# Design review: a nanobody against an acylphosphatase from Bacillaceae

The target is an acylphosphatase from Bacillaceae, a small enzyme that hydrolyses acyl phosphates; the sequence below may be one domain of it. The site poses a mixed chemical problem. A loop offers two prolines and a phenylalanine, a nearby helix adds two aromatic residues, and basic side chains sit at the edge. A binder must cover greasy, bulky surface while staying compatible with positive charge.

Target sequence: MECWLMKVYGRVQGVGFRYFTQTEALTLNINGWAKNEDDGTVTVYAIGTASSLEAFLTKVETGPPFAKVKKVTVNKQEEWTNPSTFQIR

The binder is a nanobody, numbered sequentially along the chain shown rather than by an antibody scheme.

Starting design: QVQLVESGGGLVQAGDSLRLSCAASGLTFSNNVLGWFRQAPGREREFVASISRSGKTWYGTDSVKGRFAISRDNAKNTMYLQMNSLKPEDTAVYYCAALEYYTDTDYEEYWGQGTQVTVSS

Here is the predicted structure of the unmutated complex.
Amino acid sequence: MECWLMKVYGRVQGVGFRYFTQTEALTLNINGWAKNEDDGTVTVYAIGTASSLEAFLTKVETGPPFAKVKKVTVNKQEEWTNPSTFQIR
Amino acid sequence: QVQLVESGGGLVQAGDSLRLSCAASGLTFSNNVLGWFRQAPGREREFVASISRSGKTWYGTDSVKGRFAISRDNAKNTMYLQMNSLKPEDTAVYYCAALEYYTDTDYEEYWGQGTQVTVSS
Repeated sequence: MECWLMKVYGRVQGVGFRYFTQTEALTLNINGWAKNEDDGTVTVYAIGTASSLEAFLTKVETGPPFAKVKKVTVNKQEEWTNPSTFQIR
Repeated sequence: QVQLVESGGGLVQAGDSLRLSCAASGLTFSNNVLGWFRQAPGREREFVASISRSGKTWYGTDSVKGRFAISRDNAKNTMYLQMNSLKPEDTAVYYCAALEYYTDTDYEEYWGQGTQVTVSS
């Protein structure tokens, strides 16, 4: 189990991105949350197996149809708490 | 030239239903991902619903899911948003949008001018 903190850049707010992310996370057994930030980015906190997290990153980089994802940064966390589901914040 | 025109908005009471329509000219909806967005005064534009070329649907919030239904009629080149159990918080200008794909991954984006929906308590 690993924990990734991702920052998603582009046209990613107001396009259903967080709900898309939640749907993909539940399919891949990823716990965590997604949050719109004041700077226009989306923060995604994700916990799962390494292979599930790699598949999840591919989905995040694609986004829902009306999103335009320019960049995703990933910072692997050494200490983390495991939420019981994937939340929208 | 491409044009999307919303219709079906208006003033209704809380609990009422409305069906919005979006008609297109200059493009063929069957090749398009379609969506509805809304914007209330002083608020950011909010995603409401989308429907893929194959008919798969997404909804923007839990409060919309189960009350609103997006659909398409490719023969009439028209998209709909059925809005049930309307609440004052649904008051907004509703916009239709289309992504017209010219490859599997590349598209042009088109927007309508909007139709006002007002829900009084």

Every structure and binding outcome here was computed, not measured, and may be mistaken.

In the starting model, the binder's Val33 and Leu99 packed on target Pro65, and Phe37, Ala97 and Leu99 on target Phe66. Binder Phe47 lay against target Val15 and Gly16, Thr61 against Tyr19, and Tyr107 against Lys68. Binder Glu109 formed a salt bridge with target Arg11. This was the first working design.

## Trp58Leu/Asp106Glu

Trp58, in CDR2, only grazed target Pro65. Asp106, in CDR3, had no steady target contact, and its edit kept the negative charge.

Predicted target engagement was much improved relative to the starting design, so both edits were carried forward. Leu58 now packed on target Tyr19 and Phe20, while Glu106 still touched nothing steadily. Apolar contact with those two aromatic residues probably helped, though the edits were not separated.

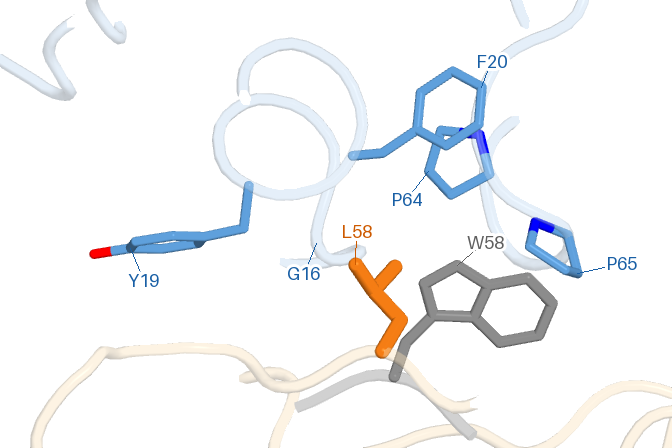
Trp58Leu near target residues Gly16, Tyr19, Phe20, Pro64 and Pro65, with the old side chain in gray, the new one in orange and the target in blue. These views use one predicted model apiece and draw its polar contacts as dashes; the text counts only contacts that most of the models share.

## Val33Ile/Leu58Val/Glu109Ile

Val33, in CDR1, packed on target Pro65. Leu58 covered Tyr19 and Phe20, and Glu109, in CDR3, held the salt bridge with Arg11.

The three edits were predicted to render the binder far less sticky toward the target, and the working design was kept. The model gave no dependable placement for the new side chains, so their contacts cannot be read. Losing the negative charge opposite Arg11 is a likely contributor.

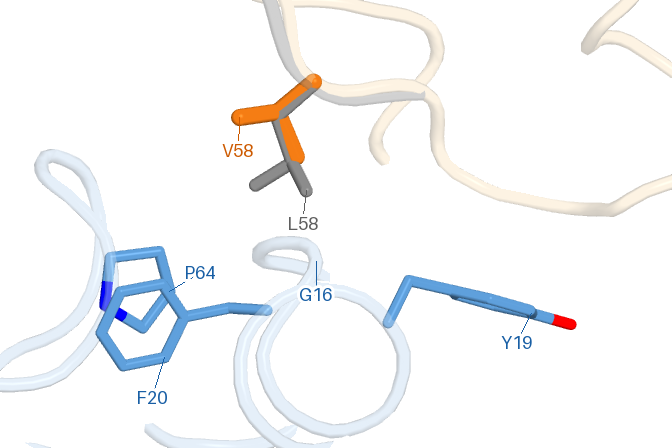
Leu58Val, laid onto the earlier design's pose, near target residues Gly16, Tyr19, Phe20 and Pro64.

## Val33Arg/Gly35Met/Leu58Met

Val33 again packed on target Pro65 and Leu58 on Tyr19 and Phe20. Gly35, in CDR1, came only lightly against Phe66.

Against the target, this was a large predicted regression from the working design, which did not change. The modelled interface was too uncertain to show what replaced the old contacts. Placing a charged, much larger Arg where a small apolar side chain had met a proline may have been costly.

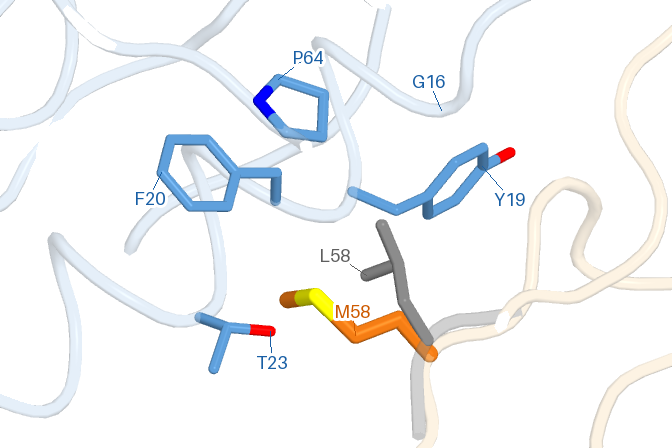
Leu58Met, laid onto the earlier design's pose, near target residues Gly16, Tyr19, Phe20, Thr23 and Pro64.

## Leu99Trp/Glu109Trp

Both positions are in CDR3. Leu99 packed on target Pro65 and Phe66; Glu109 paired with Arg11.

Binding-wise, the double variant was predicted to be severely impaired, and neither edit was kept. Neither tryptophan could be placed with confidence. Trp109 cannot supply the negative charge that Arg11 had faced, which may explain part of the drop; the added bulk at position 99 may explain some too.

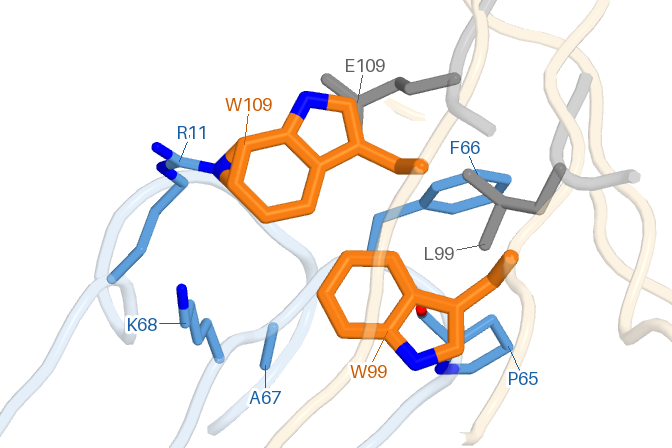
Leu99Trp and Glu109Trp near target residues Arg11, Pro65, Phe66, Ala67 and Lys68.

## Leu34Met/Leu99Ile/Tyr107Asp

Leu34, in CDR1, lightly touched target Phe66, and Leu99 packed on Pro65 and Phe66. In the working design, Tyr107, in CDR3, made only slight contacts with Arg11, Pro65, Ala67 and Lys68.

Predicted engagement was comparable to that of the working design, which was retained. Met34 kept the light touch on Phe66, and Ile99 still packed on both Pro65 and Phe66. Asp107 had no steady contact. Leu and Ile are alike in size and polarity, which probably explains why that contact survived.

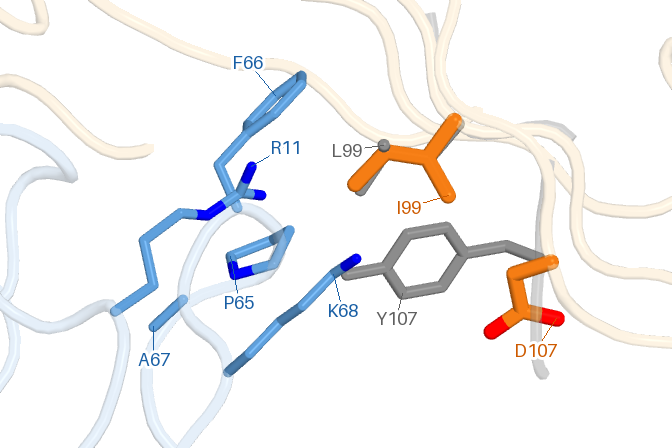
Leu99Ile and Tyr107Asp near target residues Arg11, Pro65, Phe66, Ala67 and Lys68.

## Leu58Val/Leu99Phe/Tyr107Lys

Leu58 packed on target Tyr19 and Phe20, and Leu99 on Pro65 and Phe66. Tyr107 lightly met Arg11, Pro65, Ala67 and Lys68.

The computed outcome was a binder far less sticky toward the target, so the working design stood. No trustworthy arrangement emerged for the three new side chains. Lys107 would bring positive charge toward target Arg11 and Lys68, a plausible source of repulsion.

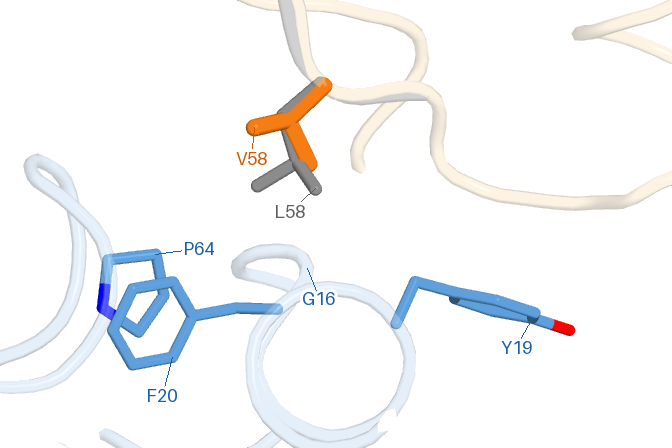
Leu58Val, laid onto the earlier design's pose, near target residues Gly16, Tyr19, Phe20 and Pro64.

## Leu34Gln/Gly35Ala/Ser50Gln

All three positions faced target Phe66: Leu34 and Gly35 lightly, and Ser50, in CDR2, by packing on it.

This candidate was a predicted regression from the working design, though not among the largest, and was not adopted. Gln34 lost its contact, Ala35 packed on Phe66, and Gln50 shifted to Pro65. Elsewhere, the side chain of binder Tyr107 gained a hydrogen bond to the backbone of target Pro65, and Glu109 packed on Phe66. These gains did not compensate, perhaps because polar glutamines suit this apolar patch poorly.

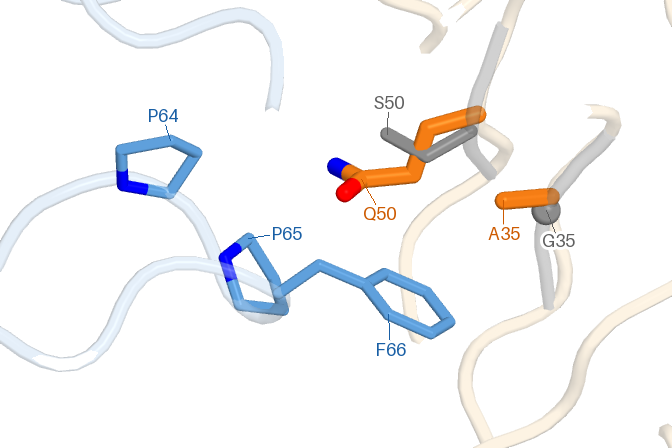
Ser50Gln and Gly35Ala near target residues Pro64, Pro65 and Phe66.

## Leu58Trp/Glu108Arg

Leu58 packed on target Tyr19 and Phe20; the edit restored the starting design's tryptophan. Glu108, in CDR3, had no steady target contact.

Binding-wise, the variant was predicted to be strongly impaired, and the working design remained in place. Trp58 still packed on Tyr19 and Phe20, and Arg108 touched nothing steadily, so the contacts do not explain the fall. One possibility is longer-range repulsion between Arg108 and the target's basic residues.

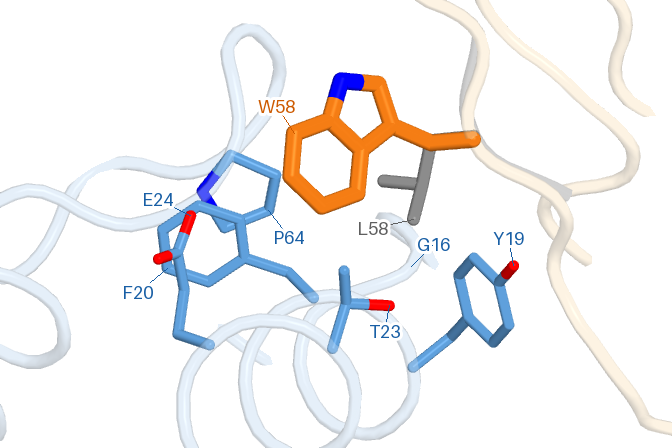
Leu58Trp near target residues Gly16, Tyr19, Phe20, Thr23, Glu24 and Pro64.

## Ala97Tyr/Leu99Phe/Tyr107Leu

These are all CDR3 positions. Ala97 packed on target Phe66, Leu99 on Pro65 and Phe66, and Tyr107 made its slight contacts around Arg11 and Lys68.

Predicted engagement was greatly reduced relative to the working design, and the edits were dropped. The new contacts could not be resolved. A large Tyr in place of a small Ala may have crowded the surface at Phe66, but the other two edits could also have contributed.

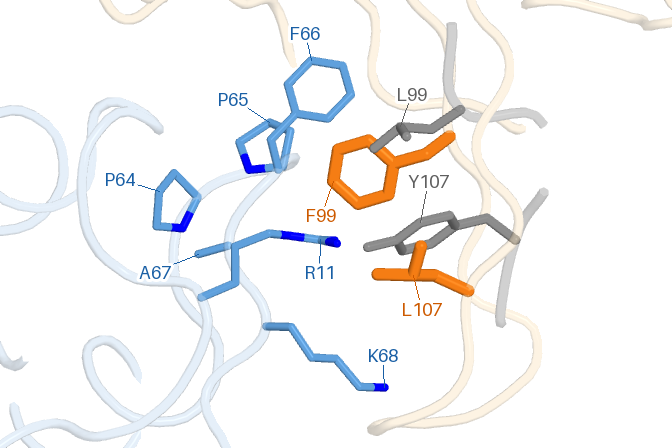
Leu99Phe and Tyr107Leu near target residues Arg11, Pro64, Pro65, Phe66, Ala67 and Lys68.

## Ser50Pro/Tyr59Phe/Tyr107Asn

Ser50 packed on target Phe66, and Tyr59, also in CDR2, lightly touched Tyr19. Tyr107 grazed Arg11, Pro65, Ala67 and Lys68.

The edits were predicted to make the binder far less sticky toward the target, leaving the working design unaltered. The model was unsure where the changed residues would sit. Proline's restricted backbone may have disturbed CDR2, but nothing here isolates that effect.

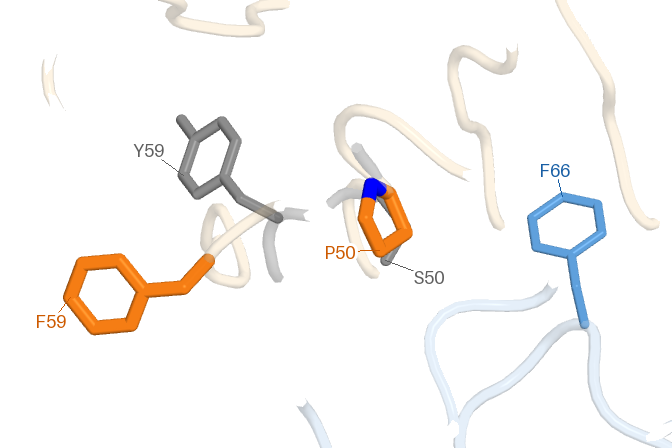
Tyr59Phe and Ser50Pro near target residue Phe66.

## Leu58Asn/Leu99Ile/Tyr101Phe

Leu58 packed on target Tyr19 and Phe20, and Leu99 on Pro65 and Phe66. Tyr101, in CDR3, touched Pro65 lightly.

It was a steep predicted regression from the working design, which went forward unchanged. No reliable contacts were available for the replacements. Because Leu99Ile had appeared in a candidate of comparable predicted binding, polar Asn58 opposite two aromatic residues is a more likely problem, although Tyr101Phe remains a possible contributor.

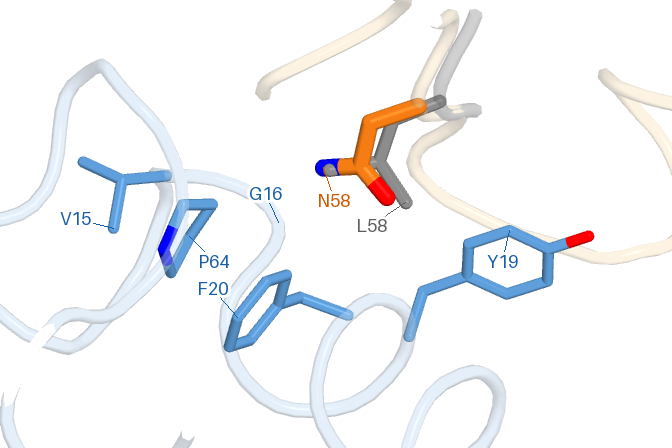
Leu58Asn near target residues Val15, Gly16, Tyr19, Phe20 and Pro64.

## Val33Thr/Leu58Tyr/Glu109Arg

Val33 packed on target Pro65, Leu58 on Tyr19 and Phe20, and Glu109 formed the salt bridge with Arg11.

This variant's binding was predicted to be badly impaired, and none of its edits were retained. Thr33 packed on Pro65 and Phe66, and Tyr58 on Phe20 and Pro65. Arg109 lay against target Arg11, placing like charges close together. That reversal from attraction to repulsion is the clearest likely reason.

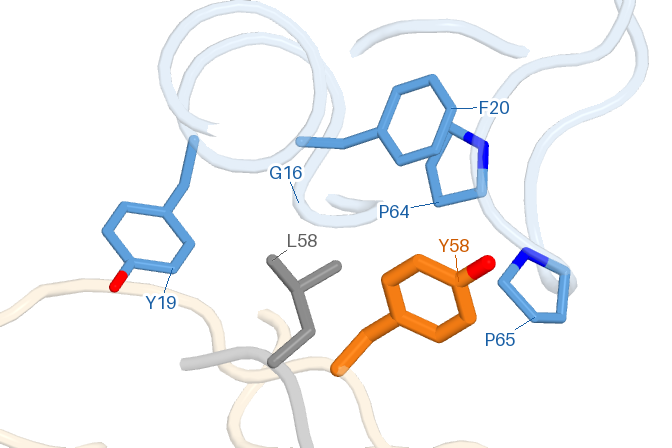
Leu58Tyr near target residues Gly16, Tyr19, Phe20, Pro64 and Pro65.

## Leu58Trp/Thr103Ser

Leu58 covered target Tyr19 and Phe20. Thr103, in CDR3, had no steady target contact.

Predicted target engagement fell far below that of the working design, so the edits were set aside. Trp58 now packed on Pro65 alone, and Ser103 remained without a steady contact. Losing the contacts with Tyr19 and Phe20 may have hurt, but the contacts do not fully account for so large a drop.

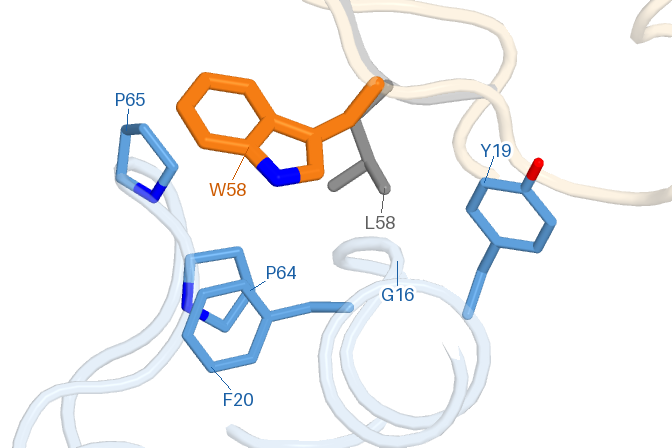
Leu58Trp near target residues Gly16, Tyr19, Phe20, Pro64 and Pro65.

## Phe29Ser/Leu58Trp/Tyr102Phe

Leu58 packed on target Tyr19 and Phe20. Phe29, in CDR1, and Tyr102, in CDR3, had no steady target contact.

Together, the edits were predicted to make the binder stickier toward the target, and all three joined the working design. Trp58 packed on Pro64 and Pro65, and framework Asp62 gained packing on Tyr19. Ser29 and Phe102 made no steady contacts. A broad aromatic side chain suits a proline surface, but the same Trp58 had appeared in two much poorer candidates, so its value seems to depend on its companions.

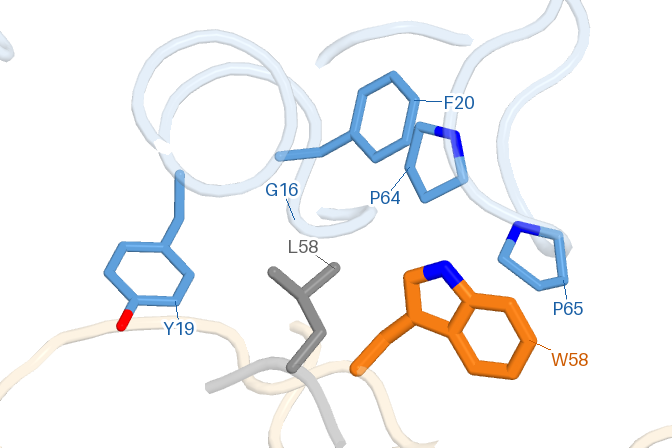
Leu58Trp near target residues Gly16, Tyr19, Phe20, Pro64 and Pro65.

## Tyr59Leu/Ala98Ser

Tyr59 lightly touched target Tyr19, and Ala98, in CDR3, lightly touched Phe66.

The result was a predicted regression from the updated working design, which was kept. Leu59 and Ser98 preserved those light contacts. The side chain of Tyr101 gained a hydrogen bond to the backbone of target Pro65, but Asp62 no longer packed on Tyr19. That loss may have mattered more than the gain.

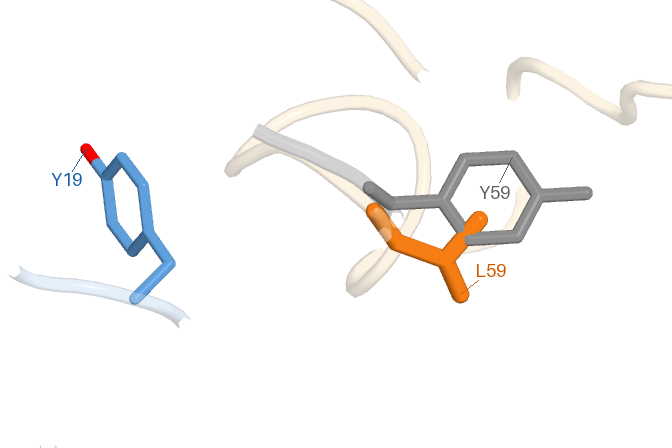
Tyr59Leu near target residue Tyr19.

## Leu34Asp/Ser50Leu/Leu99Tyr

Leu34 lightly touched target Phe66, Ser50 packed on it, and Leu99 packed on both Pro65 and Phe66.

Binding-wise, the triple variant was predicted to be far weaker, and the working design was not altered. Its modelled interface was too unsettled to assign new contacts. A charged Asp34 near Phe66 is a poor match in polarity and may have contributed.

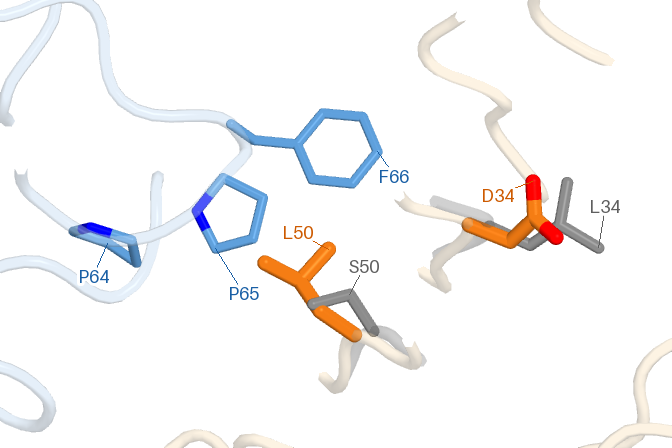
Ser50Leu and Leu34Asp, laid onto the earlier design's pose, near target residues Pro64, Pro65 and Phe66.

## Val33Phe/Ala98Val/Glu109Val

Val33 packed on target Pro65, Ala98 lightly touched Phe66, and Glu109 paired with Arg11.

Predicted engagement was much reduced relative to the working design, and the edits went no further. Phe33 still packed on Pro65, and Val98 still touched Phe66 lightly. Val109 made only slight contact with Arg11 and Phe66, and a backbone hydrogen bond between binder Phe47 and target Gly14 disappeared. Loss of the opposite charge at Arg11 is a likely reason.

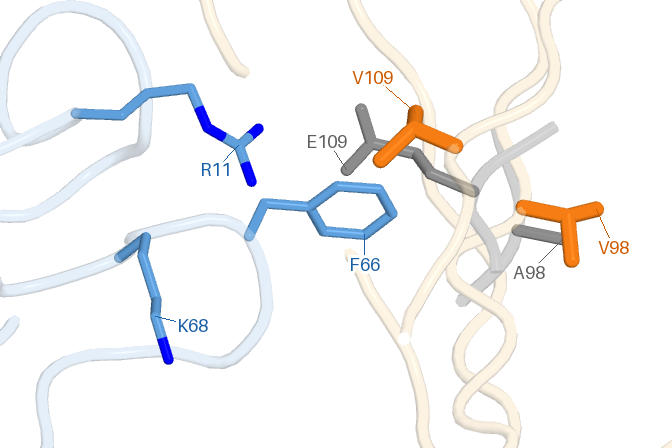
Glu109Val and Ala98Val near target residues Arg11, Phe66 and Lys68.

## Trp58Met/Ala98Ile/Tyr107Glu

Trp58 packed on target Pro64 and Pro65, and Ala98 lightly touched Phe66. In this working design, Tyr107 packed on Lys68.

The edits were predicted to leave the binder less sticky toward the target, so the previous residues stayed. Met58 packed on Phe20, Pro64 and Pro65; Ile98 kept its light touch; and Glu107 formed a salt bridge with Lys68. Ser50, however, no longer packed on Phe66. The new charge pair evidently did not offset the other changes in the prediction.

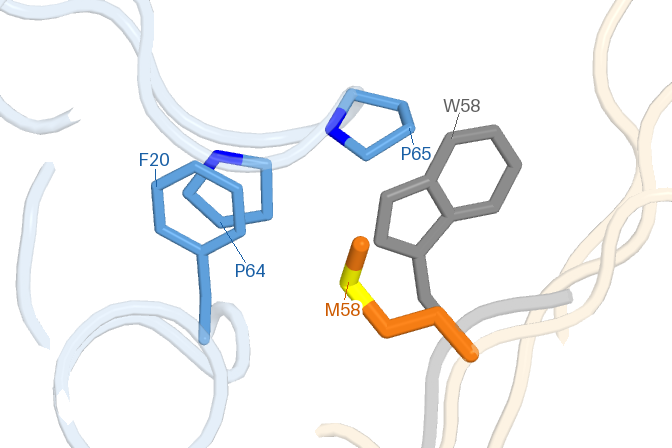
Trp58Met near target residues Phe20, Pro64 and Pro65.

## Trp58Lys/Tyr107Glu

Trp58 packed on target Pro64 and Pro65, and Tyr107 on Lys68.

This was a large predicted regression from the working design, and neither edit was accepted. Lys58 packed only on Pro65, Glu107 merely brushed Lys68, and Ser50 again lost its packing on Phe66. Replacing a broad aromatic side chain with a charged one probably weakened the apolar contact.

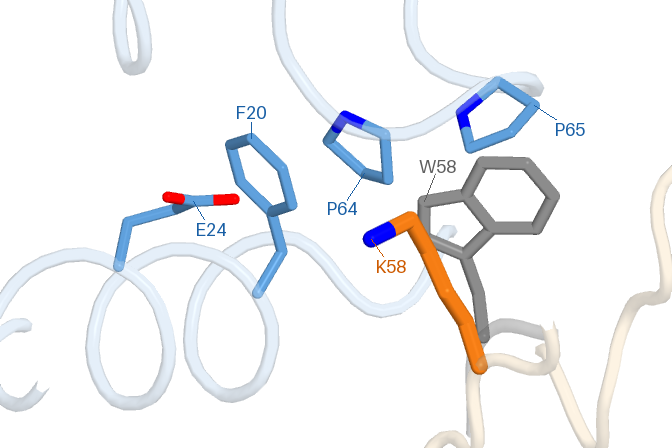
Trp58Lys near target residues Phe20, Glu24, Pro64 and Pro65.

## The best design and its interface

The overall best was the candidate that introduced Phe29Ser/Leu58Trp/Tyr102Phe while retaining Asp106Glu. It was predicted to bind far better than the starting design.

Final design: QVQLVESGGGLVQAGDSLRLSCAASGLTSSNNVLGWFRQAPGREREFVASISRSGKTWYGTDSVKGRFAISRDNAKNTMYLQMNSLKPEDTAVYYCAALEYFTDTEYEEYWGQGTQVTVSS

Position 58 had returned to its original tryptophan, so the net differences from the start were Phe29Ser, Tyr102Phe and Asp106Glu. None of those three residues made a steady target contact, so the contacts do not show directly why they helped.

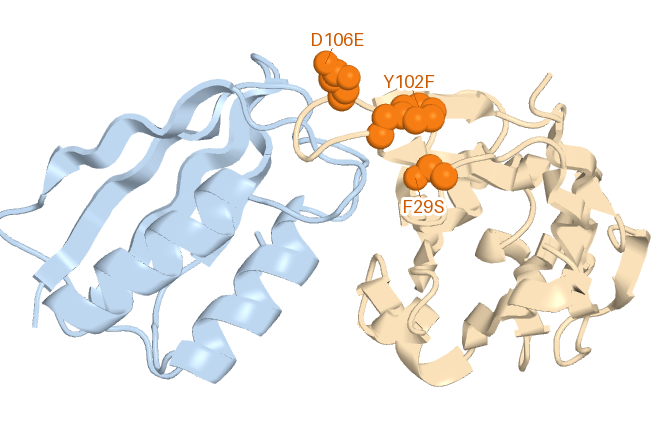
The whole final complex, with the target in pale blue, the binder in pale orange and the side chains that differ from the start as orange spheres.

## What this target wants from a binder

The predictions favored an apolar centre with an acidic edge. At the centre, Val33 packed on target Pro65, Leu99 on Pro65 and Phe66, and Phe37, Ser50 and Ala97 on Phe66. Position 99 accepted Ile in one candidate of comparable predicted binding, while Trp, Phe and Tyr appeared only in much poorer ones. The safest reading is to keep a mid-sized aliphatic side chain there. Val33, Ser50 and Ala97 are also best kept, since no replacement tried there came with a predicted gain, though other edits were always present.

Position 58 needs substantial apolar surface, but context matters. Leu worked against Tyr19 and Phe20, and Trp worked against Pro64 and Pro65 in the best design, yet Trp also appeared in two much poorer candidates. Polar Asn and charged Lys both accompanied large predicted losses.

At the edge, Glu109 opposite Arg11 had the most consistent support: Ile, Trp, Arg and Val all came with large predicted losses, though never as single edits. Position 107 was less clear. Tyr packed on Lys68 in the best design, Asp was tolerated once, and Glu brought no predicted gain even when it formed a salt bridge.

The predictions therefore favor keeping the acid at 109, avoiding added positive charge near Arg11 and Lys68, and avoiding polar or charged side chains against the proline and aromatic surface. Residues away from the interface also deserve attention, because edits there accompanied both gains and losses that the contacts did not explain.